# Questions about an antibody interface with a HicA toxin

The target is a bacterial HicA family toxin from a type II toxin-antitoxin system.

Target sequence: MTRLPRVTGRELVGALQRAGYRLTHIRGSHHYLRRGEGPGLVVVPVHGNRDLPTGTLRAILRQAGIAPELLLPRMLAWRGASTQRCR

Starting antibody Fv, numbered sequentially along each chain: VH: QVQLVQSGAEVKKPGASVKVSCKASGYTSDNSQINWVRQAPRQGLEWMGMITDDLDLTRYAQKFKDRVTMTRDTSTSTVYMELSSLRSEDTAVYYCARKDYDDDDDDGSEYWGQGTLVTVSS VL: DIVMTQTPLSLSVTPGQPASISCRSSESLVDFEGYTLLYWYLHKPGQPPQLLIYLASNRASGVPDRFSGSGSGTDFTLKISRVEAEDVGVYYCMQSLEFPYTFGGGTKVEIK

Predicted starting complex, target first:
Amino acid sequence: MTRLPRVTGRELVGALQRAGYRLTHIRGSHHYLRRGEGPGLVVVPVHGNRDLPTGTLRAILRQAGIAPELLLPRMLAWRGASTQRCR
Amino acid sequence: QVQLVQSGAEVKKPGASVKVSCKASGYTSDNSQINWVRQAPRQGLEWMGMITDDLDLTRYAQKFKDRVTMTRDTSTSTVYMELSSLRSEDTAVYYCARKDYDDDDDDGSEYWGQGTLVTVSS
Amino acid sequence: DIVMTQTPLSLSVTPGQPASISCRSSESLVDFEGYTLLYWYLHKPGQPPQLLIYLASNRASGVPDRFSGSGSGTDFTLKISRVEAEDVGVYYCMQSLEFPYTFGGGTKVEIK
């Protein structure tokens, strides 16, 4: 099993939007995102600040066509920008 | 059971702004989507936009994009819809509608506020 | 935007008789997960809209079983098997497949 970071659905939606996906609709907790000319929609369950199960995260990355390794640096860099804003 | 109570009717001049509140009481979930829908006299229902409780994520219909702002106050369980640069065609009853989702599935549960009449007179 | 077209614009029904309302969308309302994101509402004067049918065919809680929804893709029907006085109002279909969510133009149901 590839070691994936612990991320929430909220964080993943943010990362996908920064990668050019747009939110198209919401059904229940499921947030639907589409990359303009991409192959299709990606569905992300969002449950407040709870981390996504590893299997769910892996499935979403597969749907988005993103290798897990390529996403890891972006998730870590994002965390540094927003969570490290000390005031 | 959840109840949504909206602020009272308002009379405005063209060019003014209005801010309608929608307060939830009773048990509420951590995750919800609040939609704003209006109906002008003798017209159909019109979706204006939505805000989520869990993300502060907003989406607005293009027609309102430059004039509408939706915000929330978690400490009071209240959502606000502000519409600026009012025109006479903005005279309508404005509704908030809340869908709670603790689970992944849409189970048909949603709650509506009583409606807020906004009258814009020239 | 997805355009929702309802027919008829109005319907006058004898109490106890059936009624049928059609809704057509400009695009298929079937999402990636196979759900059909079509909803039916009843709006009575002086009251907020009431959800009747969700996901094309499921009755919302508390909605009488005389209401039924059917259809998929782009063509949808709401049926009322026996119209009662309390069913008077304007019926709307709505899609939630993509923002902006859009309503049909409405169908006014009256009692003869």

Every structure and binding outcome here is computed rather than measured.

## The heavy chain's binding loops

Does the heavy D102S mutant enhance binding to the target? No, predicted binding is essentially unaltered. Heavy Asp102, in CDR-H3, only grazes target His47, and serine makes no lasting contact, so there seems to be little at stake. The starting design remains our template, the best design so far, on which the next mutant is built.

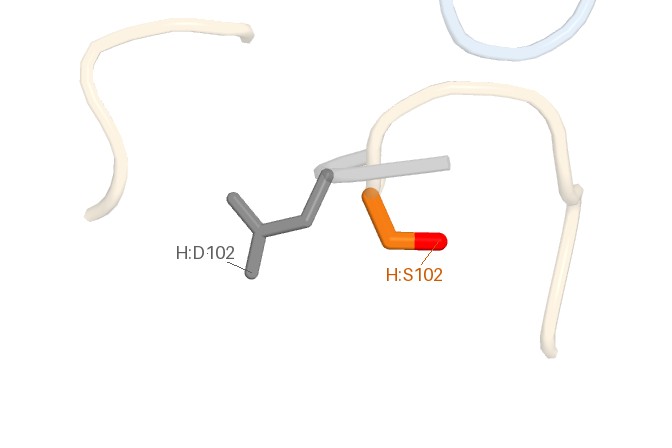
Heavy D102S, with no target residue near enough to draw; close-ups show the old side chain in gray, the new one in orange and target residues in blue. In every panel, a dashed line is a polar contact in that particular model; the text follows the consensus of the predictions, so the two can differ.

So if I introduce heavy Q33M+L57T, does binding go down? No, it is predicted to go up. In CDR-H1, heavy Gln33 hardly reaches target Ile26, whereas methionine settles against it, a flexible nonpolar side chain meeting a nonpolar partner. In CDR-H2, heavy Leu57 lies against target Leu23, while threonine hydrogen bonds to Gln17 on the target's helix.

Elsewhere, heavy Asp54 gains a salt bridge with target Arg10, and heavy Tyr101 comes to rest on target Ile26. The substitutions arrive together, so we cannot divide the credit. Both enter the template.

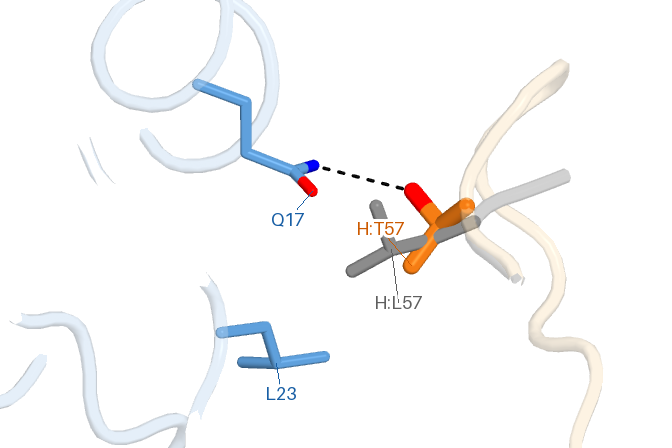
Heavy L57T beside target Gln17 and Leu23, with the old binder laid onto the new pose.

In your view, is heavy T57D a gain or a loss for binding? Seemingly a loss, going by the prediction. Heavy Thr57 hydrogen bonds to target Gln17, but the aspartate mutant yields no reliable pose, so we have no new contacts to compare. A charge may be unwelcome near the nonpolar target Leu23, though that is a guess. Threonine stays.

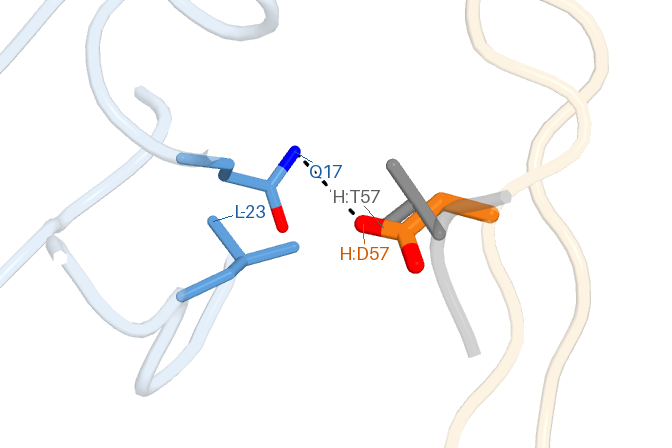
Heavy T57D, shown with target Gln17 and Leu23.

## Around target Arg27 and His47

Can you explain how light L37D changes binding? It boosts predicted binding. Light Leu37, in CDR-L1, sits against target His25 and Arg27, while aspartate only brushes them. Across the interface, heavy Tyr101 picks up a contact with target Val46.

An acidic group may suit the surroundings of a positively charged arginine better than leucine does. No salt bridge from light Asp37 appears here, however, so the contacts do not fully explain the gain. The template takes the substitution.

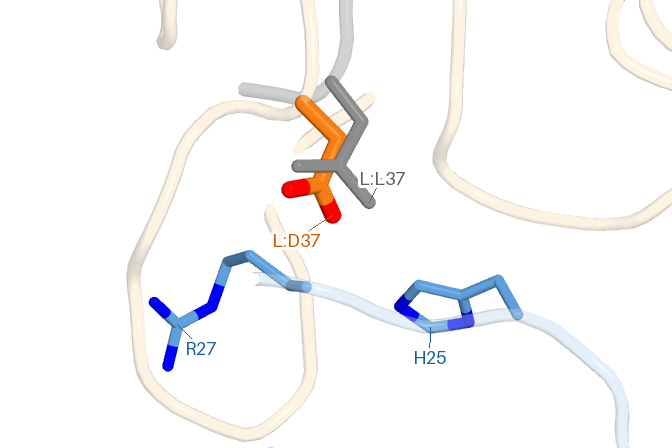
Light L37D next to target His25 and Arg27.

Does heavy D102S enhance binding on this updated template? No, modelled binding is again about the same. Heavy Asp102 now hydrogen bonds to target His47 through its own backbone, whereas serine merely skims target Val46 and His47. The carboxylate is not the group making that bond, which may be why it is dispensable. We leave the template alone.

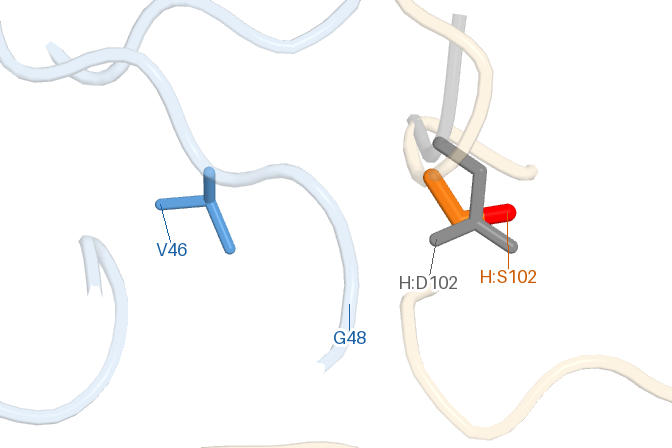
Heavy D102S, with target Val46 and Gly48 in view.

So if I combine heavy N31W + light Y101I, does binding go down? No, it holds steady in the prediction. Heavy Asn31, in CDR-H1, lies at the fringe of target Val46, His47 and Gly48, and tryptophan finds no stable partner. Light Tyr101, in CDR-L3, leans on target His25 and hydrogen bonds to the backbone of target Ile26; isoleucine does neither.

Meanwhile, CDR-H3 changes partners. Heavy Tyr101 leaves target Ile26, His31 and Val46 for Gly28, heavy Asp104 pairs backbone to backbone with target Ser29, and heavy Asp105 forms a salt bridge with target Arg27. Gains may be offsetting losses, so we cannot call either substitution harmless alone. Neither is kept.

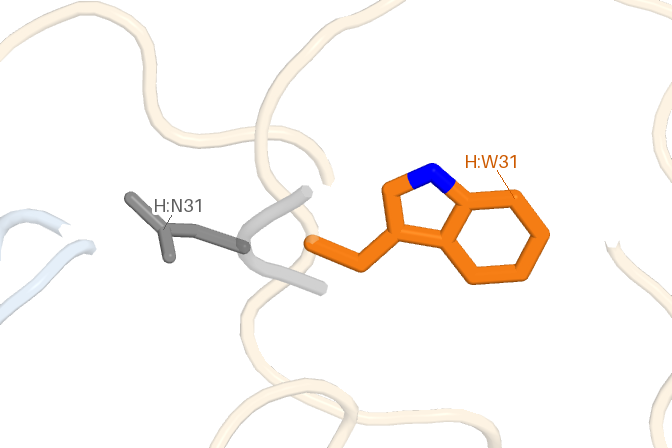
Heavy N31W, with the old binder overlaid on the new pose and no target residue close enough to show.

Would you call light Y35F a gain or a loss? Seemingly neither; the computed result is a wash. Light Tyr35, in CDR-L1, lies against target Arg27, and phenylalanine does the same. The two differ only by a hydroxyl, which apparently adds little here. The template keeps tyrosine.

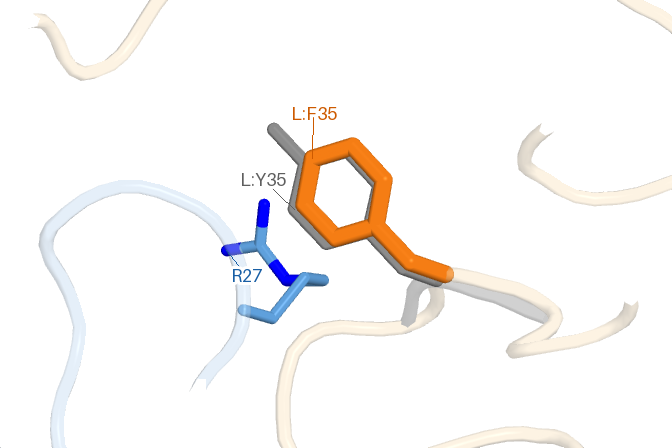
Light Y35F alongside target Arg27.

## CDR-H2 and target Leu23

How, briefly, does heavy T57P change binding? It erodes predicted binding severely. Heavy Thr57 now both hydrogen bonds to target Gln17 and touches target Leu23, and proline keeps only the nonpolar contact. The effects spread: heavy Arg59 loses target Arg22 and its bond to the Leu23 backbone, and heavy Tyr101 leaves target Ile26.

New contacts fail to compensate, although heavy Tyr101 reaches target Gly28, light Phe99 reaches target Ile26, and light Glu98 forms a salt bridge with target Arg22. Since the original leucine also lacks a hydroxyl, the missing bond may be only part of the story. Proline restricts the backbone and could distort the loop. We keep threonine.

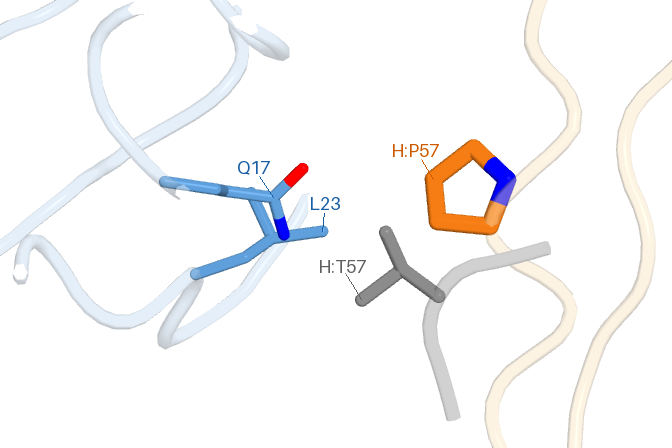
Heavy T57P near target Gln17 and Leu23.

Does heavy R59K enhance binding? No, binding is expected to stay much the same. Heavy Arg59 rests against target Arg22 and hydrogen bonds to the backbone of target Leu23. Lysine preserves that bond and shifts its packing to Leu23. Either long side chain can donate a hydrogen bond, which probably explains the tolerance. Arginine remains.

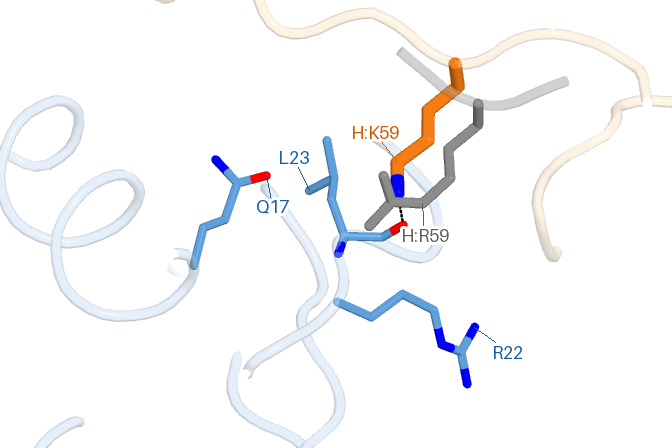
Heavy R59K among target Gln17, Arg22 and Leu23.

## CDR-H3 and the target's Gly28–Ser29 loop

If I introduce heavy Y101E, does binding go down? Yes, it is predicted to drop steeply. Heavy Tyr101 covers target Ile26, His31 and Val46, a patch well suited to a broad aromatic ring. Glutamate instead touches target Gly28 and hydrogen bonds to its backbone.

Heavy Arg59 also loses its hold on target Arg22 and Leu23, and heavy Asp103 loses its backbone bond with target Ser29. A new polar contact is apparently poor payment for the ring's packing and the arrangement it supports. Tyrosine stays.

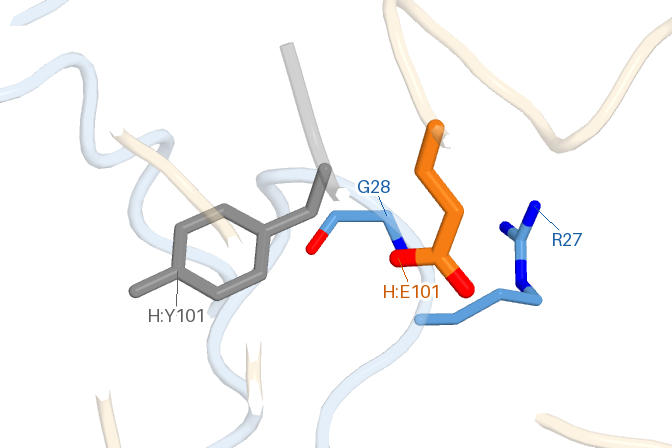
Heavy Y101E with target Arg27 and Gly28, the old binder superposed on the new pose.

Would you judge heavy T52I+Y101D a gain or a loss? Seemingly a large loss, as computed. In the template, heavy Thr52 of CDR-H2 scarcely meets target Leu23 and Ile26, while heavy Tyr101 covers target Ile26, His31 and Val46. The mutant has no dependable pose to inspect. The glutamate result makes us suspect the missing ring, but isoleucine may contribute too. Neither substitution is carried forward.

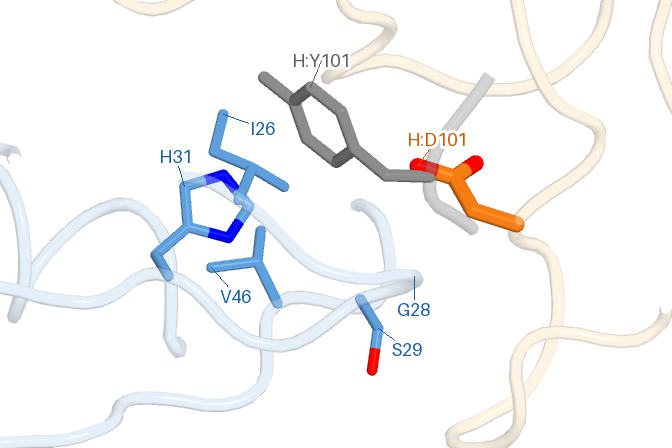
Heavy Y101D, shown with target Ile26, Gly28, Ser29, His31 and Val46.

What does heavy D103Q do to binding? It boosts modelled binding. Heavy Asp103 bonds backbone to backbone with target Ser29. Glutamine retains that link and adds a bond from its backbone to the same serine, while heavy Asp105 gains a salt bridge with target Arg27.

Notice that the glutamine side chain makes none of these bonds. Removing a charge from a run of aspartates may ease repulsion and let the loop settle more favorably. Heavy Gln103 joins the template.

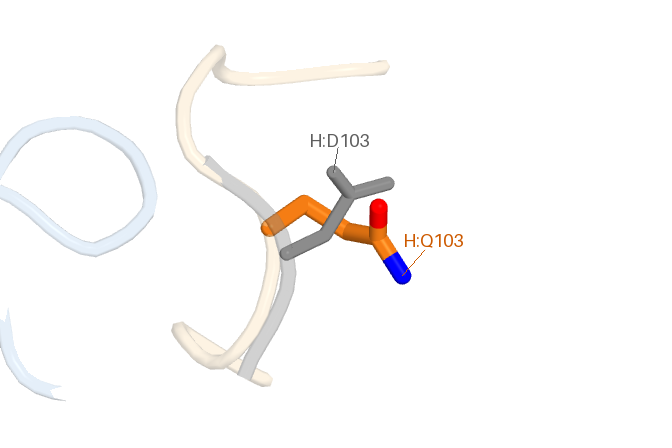
Heavy D103Q, with no target residue within drawing range.

## Around target Arg10, Ser29 and Arg27

Does heavy N31G enhance binding? Yes, it enhances predicted binding. In the current template, heavy Asn31 hydrogen bonds to target Arg10, which glycine hardly touches. But look next door: heavy Asp30 now holds that arginine with a salt bridge and a backbone hydrogen bond, and also meets target Gly48. Heavy Asp102 gives up its backbone bond to target His47.

Glycine's small size and flexibility may let its neighbor move into place. That fits the earlier tryptophan mutant, where neither these heavy Asp30 contacts nor any gain appears. The template adopts glycine.

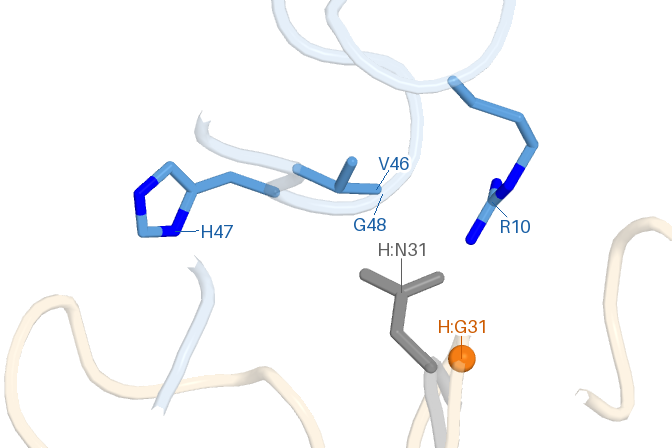
Heavy N31G with target Arg10, Val46, His47 and Gly48.

So if I introduce heavy Y101D+Q103D, does binding go down? Yes, computed binding drops sharply. Heavy Tyr101 spans target Ile26, Ser29, His31 and Val46, whereas aspartate only grazes Gly28 and Ser29. Heavy Gln103 bonds to target Ser29 through its backbone; the restored aspartate uses its side chain instead and lies against target Gly28 and Ser29.

Light Asp37 gains a salt bridge with target Arg27, but heavy Asp104 loses its bonds to target Ser29 and His47, and heavy Arg59 leaves target Arg22. This mutant both removes the ring and reverses a favorable substitution, so each may cost something. We keep neither.

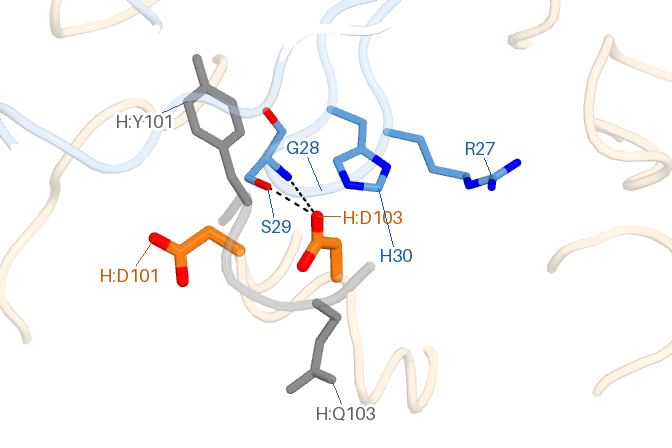
Heavy Y101D+Q103D beside target Arg27, Gly28, Ser29 and His30, with the old binder laid onto the new pose.

Is light Y35S a gain or a loss, do you think? Seemingly neither; the prediction is a wash. Light Tyr35 rests on target Arg27, and serine stays in touch while adding a hydrogen bond. Heavy Asp104 switches from side chain to backbone in bonding to target Ser29. Taken with phenylalanine, this suggests that light position 35 can meet the arginine with either a ring or a small polar group. The template is unchanged.

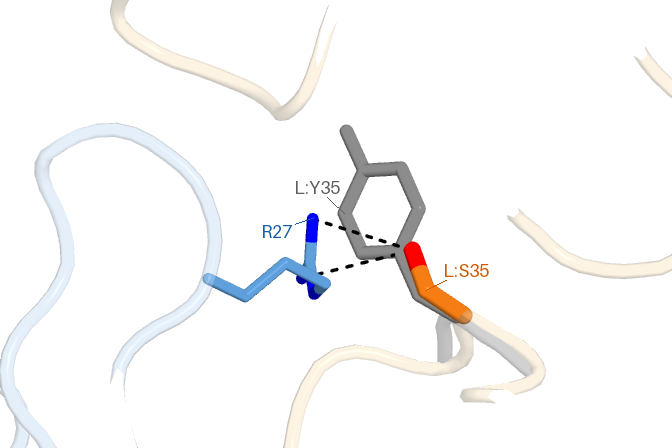
Light Y35S next to target Arg27.

## The whole interface

The best design carries heavy N31G+Q33M+L57T+D103Q and light L37D. It is predicted to bind far better than the start, and its interface is modelled with confidence.

Its sequence: VH: QVQLVQSGAEVKKPGASVKVSCKASGYTSDGSMINWVRQAPRQGLEWMGMITDDLDTTRYAQKFKDRVTMTRDTSTSTVYMELSSLRSEDTAVYYCARKDYDQDDDDGSEYWGQGTLVTVSS VL: DIVMTQTPLSLSVTPGQPASISCRSSESLVDFEGYTDLYWYLHKPGQPPQLLIYLASNRASGVPDRFSGSGSGTDFTLKISRVEAEDVGVYYCMQSLEFPYTFGGGTKVEIK

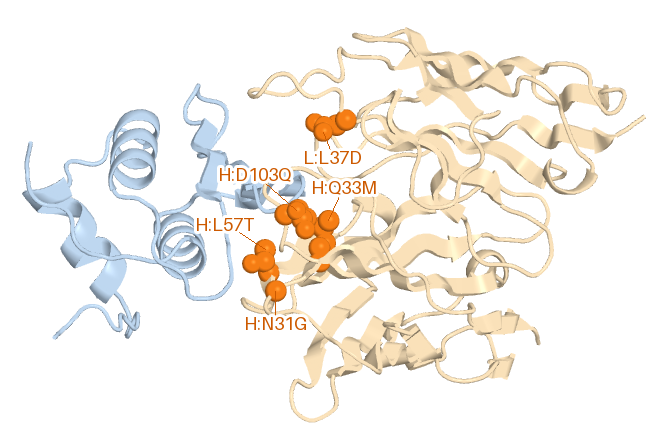
The final complex, with the target in pale blue, the binder in pale orange and side chains that differ from the start as orange spheres.

What, then, does this target want? The predictions favor nonpolar cover over target Ile26, supplied by heavy Met33 and the aromatic heavy Tyr101, which also reaches target His31 and Val46. A small hydrogen-bonding side chain, heavy Thr57, suits the space by target Gln17 and Leu23, while arginine or lysine serves at heavy 59. Light Phe99 lines the target strand from Leu23 to His25, although no mutant tests it.

The favored design also meets the target's arginines with acids: heavy Asp30 and Asp54 at Arg10, and heavy Asp105 with light Asp31 and Glu33 at Arg27. Glycine at heavy 31 and glutamine at heavy 103 appear to help such neighbors engage, and aspartate is preferred to leucine at light 37. Heavy 102 and light 35 tolerate the substitutions tried.

Acid is not welcome everywhere, though. The predictions favor avoiding aspartate or proline at heavy 57, and keeping the ring at heavy 101 rather than trading it for a carboxylate.